The target, a DUF3887 domain-containing protein from Aquimarina: MKKIIYFSLFFCFHIGVSQTDVDYESTMKTIIDSYNANDAQKIFDQFSGDLQTAFNLDKVKEFITKNMDSQGKFSEFDLMDQDEGYRYLVQSDSDSVILVIQLSADLKLTKFLLE

The starting antibody Fv, with each chain numbered sequentially: VH: EVQLVESGGSVVQPGRALRLSCAASGITISDYYMYWVRQAPGKGLEWLGVINRDGSHIYYADSVKGRFTISRDNSKNTLYLQMNSLRIEDTAVYYCAKDPGSSGRLFHAMDVWGQGTTVTVSS VL: QSVLTQPRSVSGSPGQSVTISCTGTSSDGGRFLFFSWYQQHPGKAPKFMIYDGNKRPSGVPDRFSGSKSGNTASLIISGLQAEDEADYYCSSFNLKMTLVFGGGTQLTVL

Predicted structure:
């Protein structure tokens, strides 16, 4: 059995920024942009297979419609904590919401919920 | 050493305007949400508002909304509070403070405070 | 309207423990999030003591601890020392991007 060790040359010299933080930020940008564009498929494509089963495309469409009606568009987001998933404060047109996400090793969403 | 220093407090008459400054050192304030808080003599702390990192979002307490304006000049590493239509009840020590969070993180807390600048509104 | 209520004063003897409560009430059913605690000695700026209900910043002695349940936060100070005599303020965030402070609690160490 060969172990292939890939050495990543990605150095992040900025204090307080990890590759995991970058991956979560990128995923959040995709979610926000797709929500604002009413692109349920693009959000759904971020889901793991198990999440796609539990939270199907029709539920993603309903999520967008319901939250667009009550909150409007999403804008700035900031990480609040990581205690039970990555909890983000997301500013909206009307106020704000807390969106909780979790990523697998292959960068698919395994958790996606509003608190 | 991270330091915030408020300035511009003075004695003014009711109805006048005053601009406070908060100069930061030891940090780059464009990384942080910033706050204004005041404390009237013998009274508790009163949150006045918050401004996000690039100044695109600003939120105010109802008590000062419409009269006070928070702004920032990130190139000068400085936060501002413009106070218009000043009233006797605006008499207080005014503090600036920063959120601990940078790099897309927000704590909704004030970890570093200035020493305050005193505004007295009297006729 | 959102209000944080604290006791006006509490007291304890050196070496004892005290608890300062902070209870949120809101006429519109708003939530109280991210409770924080600040210590203020006379003539000084507030000092950051507890955040997110129970987390302690670096440099704060571990005899200061916090807890939260629903709309109530508590600051627990064990092993009271004379320098703990100060005013203590809680704060909370709401989803309308505003903060509120409690009215403050004067701690006396007898």
């Amino acid at each position: 059995m060969k172990k292939i060790i890939y050495f990543s040359l990605f150095f992040c010299f900025h204090i307080g920024v990890s590759q995991t933080d970058v991956d979560y930020e990128s995923t959040m940008k995709t979610i926000i942009d797709s929500y604002n564009a009413n692109d349920a498929q693009k959000i759904f494509d971020q889901f793991s297979g198990d999440l796609q089963t539990a939270f199907n495309l029709d539920k993603v469409k309903e999520f967008i419609t319901k939250n667009m009606d009550s909150q409007g568009k999403f804008s700035e987001f900031d990480l609040m904590d990581q205690d039970e998933g990555y909890r983000y404060l997301v500013q909206s047109d009307s106020d704000s919401v807390i969106l909780v996400i979790q990523l697998s090793a292959d960068l698919k969403l395994t958790k996606f919920l509003l608190e | 050493e991270v330091q915030l220093v408020e300035s511009g407090g003075s004695v003014v008459q009711p109805g006048r305007a005053l601009r406070l400054s908060c100069a930061a050192s030891g940090i780059t304030i464009s990384d942080y949400y910033m706050y204004w808080v005041r404390q009237a003599p013998g009274k508790g702390l009163e949150w006045l508002g918050v401004i996000n990192r690039d100044g695109s979002h600003i939120y105010y307490a109802d008590s000062v909304k419409g009269r006070f304006t928070i702004s920032r000049d990130n190139s000068k590493n400085t936060l501002y509070l413009q106070m218009n239509s000043l009233r006797i009840e605006d008499t207080a020590v005014y503090y600036c403070a920063k959120d601990p969070g940078s790099s897309g993180r927000l704590f909704h807390a004030m970890d570093v405070w200035g020493q305050g600048t005193t505004v007295t509104v009297s006729s | 309207q959102s209000v944080l209520t604290q006791p006006r004063s509490v007291s304890g003897s050196p070496g004892q423990s005290v608890t300062i409560s902070c209870t949120g009430t809101s006429s519109d059913g708003g939530r109280f999030l991210f409770f924080s605690w600040y210590q203020q000695h006379p003539g000084k700026a507030p000092k950051f003591m507890i955040y997110d209900g129970n987390k302690r910043p670096s440099g704060v002695p571990d005899r200061f601890s916090g807890s939260k349940s629903g709309n109530t936060a508590s600051l627990i100070i064990s092993g009271l020392q004379a320098e703990d005599e100060a005013d203590y303020y809680c704060s909370s965030f709401n989803l309308k991007m505003t903060l509120v402070f409690g009215g403050g609690t004067q701690l006396t160490v007898l």

The site lay mainly on strands of the target, along Ser75 to Asp81 and around Leu89 and Gln91, with Asp95 in an adjoining loop. It mixed acidic, polar and hydrophobic side chains. All structures, and the effect of every change, were computed rather than measured. Each mutant was made from, and compared with, the best design so far, called the template.

Mutant 1 changed VH arginine 53 to asparagine, VH leucine 106 to phenylalanine and VL leucine 95 to tyrosine. Arg53 had formed a salt bridge with target Asp78, on which Leu106 packed while pairing backbones with Leu79. VL Leu95 had bonded to target Ser96 and rested on Ile98. Predicted recognition was far poorer than in the template. No reliable binding mode emerged, so the lost salt bridge and the bulkier rings remained equally possible causes.

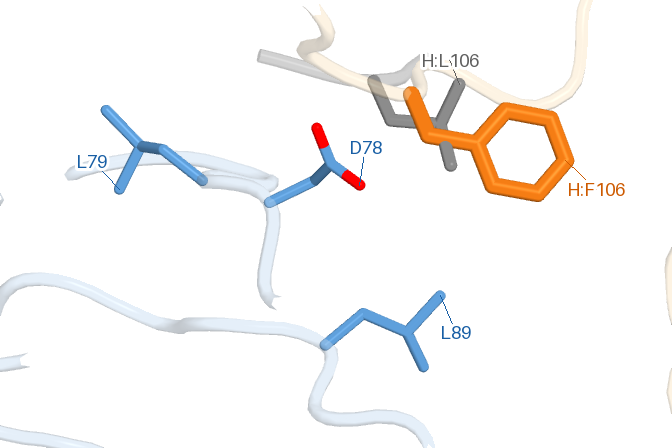
VH leucine 106 to phenylalanine, overlaid on the template's pose near target Asp78, Leu79 and Leu89, with the old side chain gray, the new one orange and the target blue. Throughout, dashed lines are the polar contacts of just the one model drawn; the text goes by what most predictions agree on, which may be fewer bonds.

Mutant 2 changed VH asparagine 52 to threonine, VH leucine 106 to isoleucine and VL phenylalanine 93 to tyrosine. Asn52 had hydrogen-bonded to target Glu76, Leu106 had contacted Asp78 and Leu79, and Phe93 had packed on Leu89. Predicted affinity rose sharply, and this became the template. The antibody shifted, leaving Thr52 and Tyr93 only grazing the target, while Ile106 kept its backbone pairing and also reached Leu89. VH Tyr59 gained a bond to the target Asp95 backbone, VH Tyr33 lost one to Gln91, and VH Asp54 came near Glu76. Better hydrophobic packing may have helped, but no change was isolated.

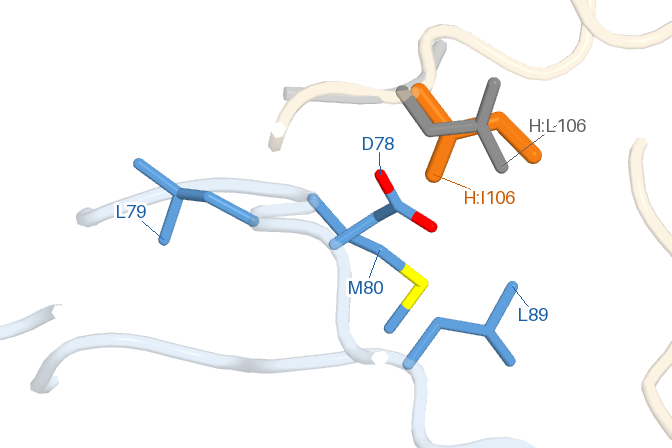
VH leucine 106 to isoleucine, with target Asp78, Leu79, Met80 and Leu89.

Mutant 3 changed VH arginine 105 to leucine. In CDR-H3, the arginine had packed on target Leu79 and hydrogen-bonded to Asp78 and the backbone of Leu79 and Met80. The change was predicted to be strongly affinity-reducing. Leucine kept only the packing, and VH Tyr33, Tyr59 and His108 also lost contacts. Arginine's donor groups, which leucine lacks, probably anchored the loop to the strand.

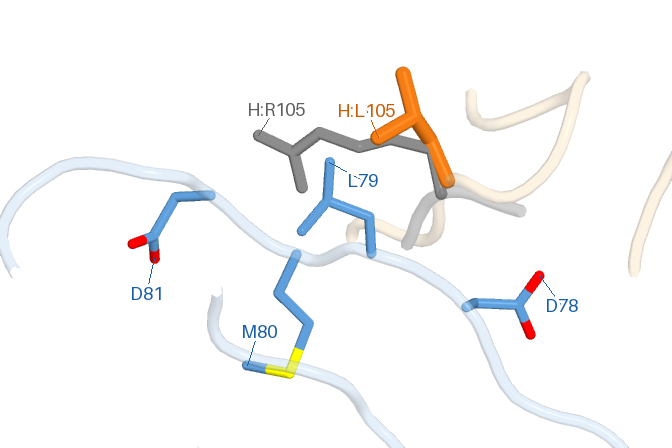
VH arginine 105 to leucine, with target Asp78 through Asp81.

Mutant 4 combined VH arginine 105 to leucine with VH histidine 57 to asparagine and VL threonine 98 to isoleucine. His57 had packed on target Gln91 and bonded to the Ser92 backbone, while Thr98 had no stable contact. Modelled recognition was much poorer, and the complex could not be placed with confidence. Losing Arg105 had been costly alone, so little could be learned about the other changes.

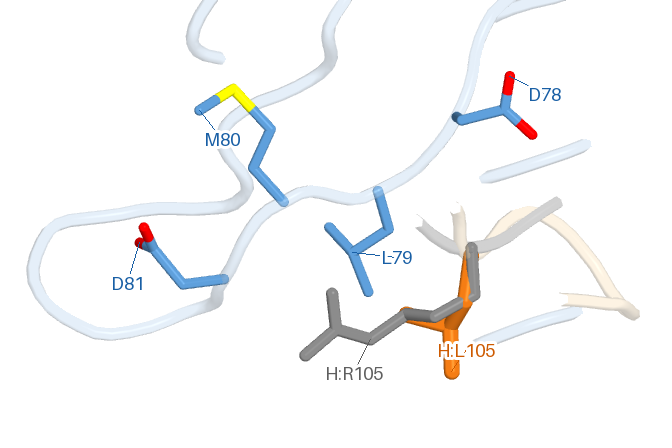
VH arginine 105 to leucine in mutant 4, with target Asp78 through Asp81.

Mutant 5 changed VH aspartate 54 to serine, in CDR-H2, where the carboxylate had sat close to that of target Glu76. Predicted affinity went up, and the serine was carried forward. It hydrogen-bonded to Glu76, as VH Thr52 and Ser56 now did too. Replacing a repelling charge with a small donor apparently let the loop settle around the glutamate.

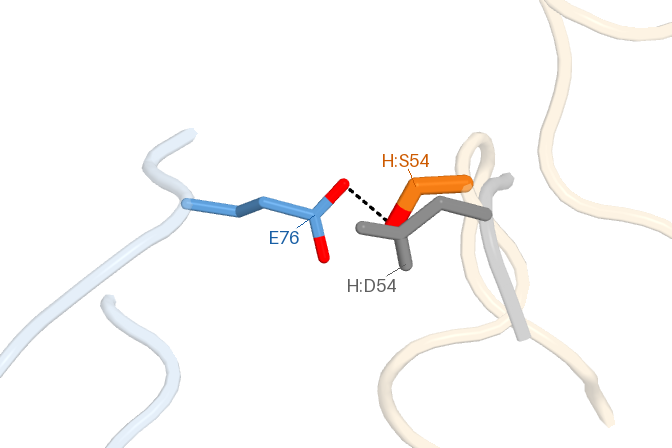
VH aspartate 54 to serine, with target Glu76.

Mutant 6 changed VH serine 56 to lysine, VH histidine 108 to phenylalanine and VL leucine 99 to phenylalanine. Ser56 had bonded to target Glu76, His108 had packed on Met80, and Leu99 had no steady contact. The set was predicted to be affinity-enhancing and became the template. Phe108 covered both Met80 and Leu89, and VH His57 gained a bond to target Ser75, while neither Lys56 nor Phe99 engaged the target consistently. A nonpolar ring on a hydrophobic patch was a plausible explanation, though it was not tested alone.

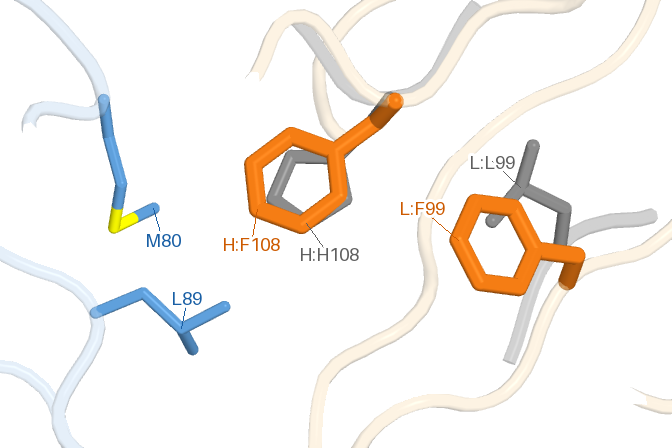
VH histidine 108 to phenylalanine and VL leucine 99 to phenylalanine, with target Met80 and Leu89.

Mutant 7 changed VH tyrosine 33 to arginine. This CDR-H1 tyrosine had both packed on and hydrogen-bonded to target Asp78. Recognition was predicted to be poorer than in the template. Despite its complementary charge, arginine only brushed Asp78, and VH Ile106 lost its packing on target Leu89. The rigid ring seemed to fill this space better than a flexible chain.

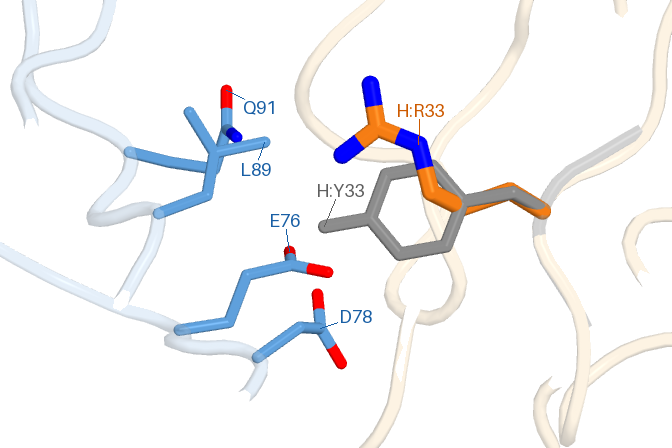
VH tyrosine 33 to arginine, with target Glu76, Asp78, Leu89 and Gln91.

Mutant 8 changed VH threonine 52, which had bonded to target Glu76 and packed on Gln91, to serine. Predicted affinity stayed about the same, and threonine was retained. Serine kept the hydrogen bond without the packing, and the VH Arg53 backbone gained a bond to Glu76. The hydroxyl appeared to matter more than the methyl group.

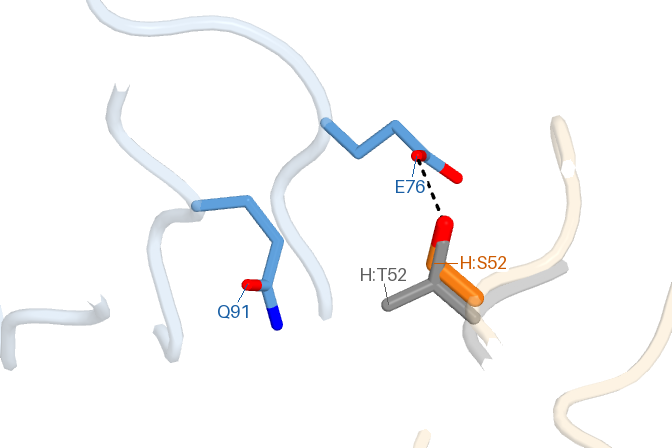
VH threonine 52 to serine, with target Glu76 and Gln91.

Mutant 9 changed VH glycine 104, whose backbone had paired with that of target Leu79, to leucine. The change was computed to be roughly affinity-neutral and was not kept. Leucine preserved the pairing and added packing on target Glu25 and Phe77. The contacts did not explain why this brought no gain.

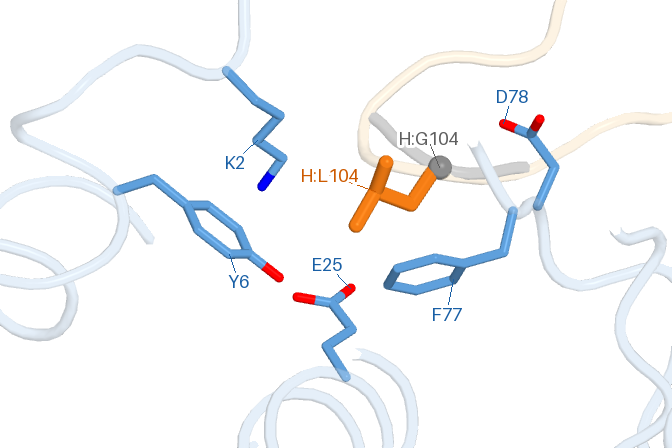
VH glycine 104 to leucine, with target Glu25, Phe77 and Asp78 among the residues shown.

Mutant 10 changed VH serine 54 to arginine, VH histidine 57 to tyrosine and VL phenylalanine 34 to tryptophan. Ser54 had bonded to target Glu76, His57 had contacted Ser75, Gln91 and Ser92, and Phe34 had packed on Met80. Modelled recognition was poorer. Tyr57 added packing on Glu76 but lost the Ser92 bond, and Trp34 extended to Asp81. Arg54 scarcely met Glu76, and VH Thr52 lost its contacts. Larger residues may have crowded the hydrogen bonds around the glutamate.

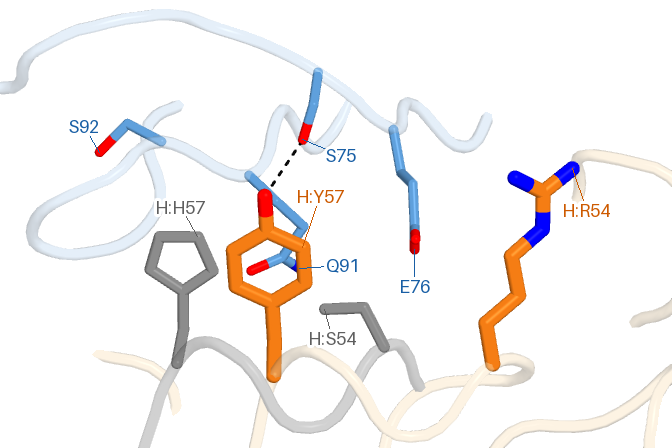
VH histidine 57 to tyrosine and VH serine 54 to arginine, with target Ser75, Glu76, Gln91 and Ser92.

Mutant 11 changed VH tyrosine 33 to asparagine, VH histidine 57 to serine and VH isoleucine 106 to leucine. Tyr33 had held target Asp78, His57 had spanned Ser75, Gln91 and Ser92, and Ile106 had lain along Asp78 to Met80 and against Leu89. Predicted affinity fell steeply. No dependable pose was found, perhaps because two contacting rings had been removed at once.

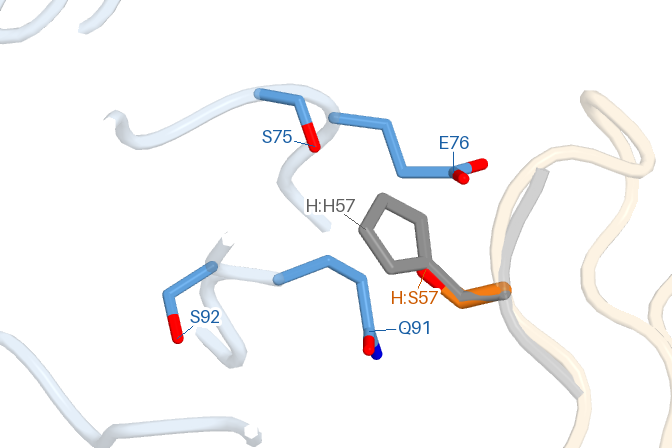
VH histidine 57 to serine, overlaid on the template's pose near target Ser75, Glu76, Gln91 and Ser92.

Mutant 12 made the change of VH tyrosine 33 to asparagine alone, again at the contact with target Asp78. It was predicted to be strongly affinity-reducing. Asparagine hardly reached Asp78, and was probably too short to replace either the ring or its hydroxyl. This change could by itself have accounted for much of the loss in mutant 11.

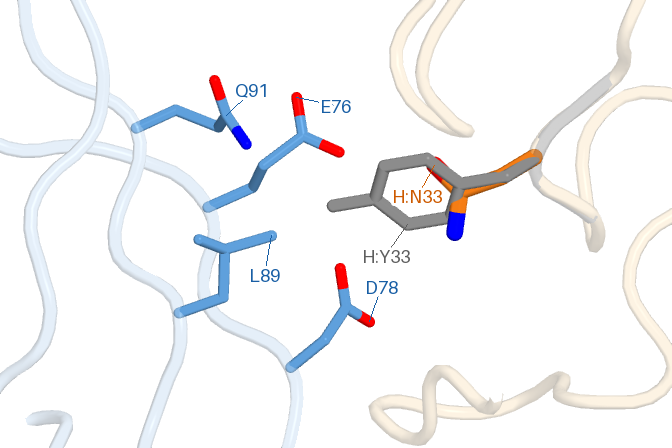
VH tyrosine 33 to asparagine, with target Glu76, Asp78, Leu89 and Gln91.

Mutant 13 changed VH tyrosine 33 to phenylalanine, VH threonine 52 to leucine and VH serine 54 to alanine. Each old residue had offered a hydroxyl to a target acid, Tyr33 to Asp78 and the others to Glu76. Predicted recognition was poorer than in the template. Phe33 packed on Asp78 and Leu89, and Leu52 on Gln91, but the hydrogen bonds were gone, as were those from VH His57 to target Ser75 and VH Tyr59 to Gln91. A new salt bridge between VH Lys56 and target Asp93 did not compensate. The hydroxyls probably mattered, though their shares could not be separated.

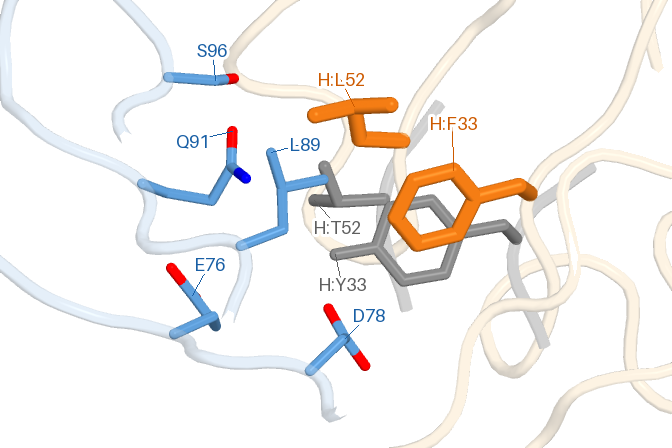
VH tyrosine 33 to phenylalanine and VH threonine 52 to leucine, with target Glu76, Asp78, Leu89, Gln91 and Ser96.

Mutant 14 changed VL lysine 96, which had packed on target Asp95 from CDR-L3, to histidine. Predicted affinity was essentially unchanged, and lysine stayed. Histidine kept the packing and added a hydrogen bond, whose benefit may have been offset by giving up a positive charge near the acid.

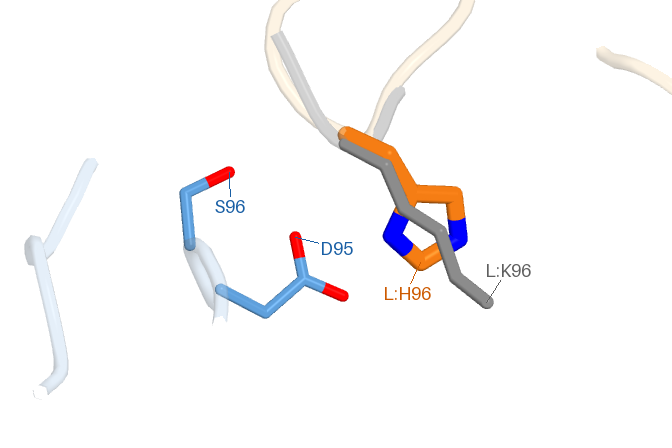
VL lysine 96 to histidine, with target Asp95 and Ser96.

The best design was therefore mutant 6, with a confidently modelled interface and predicted binding far better than at the start. It carried VH Thr52, Ser54, Lys56, Ile106 and Phe108, and VL Tyr93 and Phe99.

Its sequence: VH: EVQLVESGGSVVQPGRALRLSCAASGITISDYYMYWVRQAPGKGLEWLGVITRSGKHIYYADSVKGRFTISRDNSKNTLYLQMNSLRIEDTAVYYCAKDPGSSGRIFFAMDVWGQGTTVTVSS VL: QSVLTQPRSVSGSPGQSVTISCTGTSSDGGRFLFFSWYQQHPGKAPKFMIYDGNKRPSGVPDRFSGSKSGNTASLIISGLQAEDEADYYCSSYNLKMTFVFGGGTQLTVL

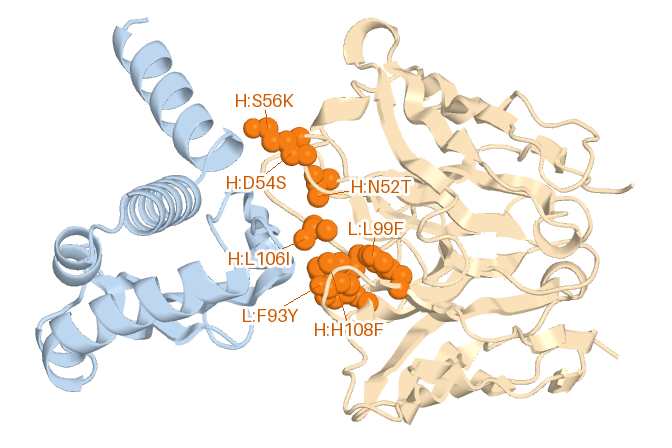
The final complex, with the target pale blue, the antibody pale orange and the changed side chains as orange spheres.

The predictions favored an interface carried mainly by VH. CDR-H3 paired with target Leu79 through the backbones of residues 104 and 106, with Arg105 supplying further hydrogen bonds. Target Asp78 was best met by the ring and hydroxyl of VH Tyr33, alongside the Arg53 salt bridge, and Glu76 by small hydroxyl residues at VH 52 and 54. Hydrophobic side chains such as VH Ile106 and Phe108 suited target Met80 and Leu89, while VH His57 and Tyr59 covered Gln91. VH 104 and VL 96 tolerated the substitutions tried. The predictions argued against an acid beside Glu76, against giving up Tyr33 or Arg105, and against assuming that an arginine near a target acid would form a salt bridge.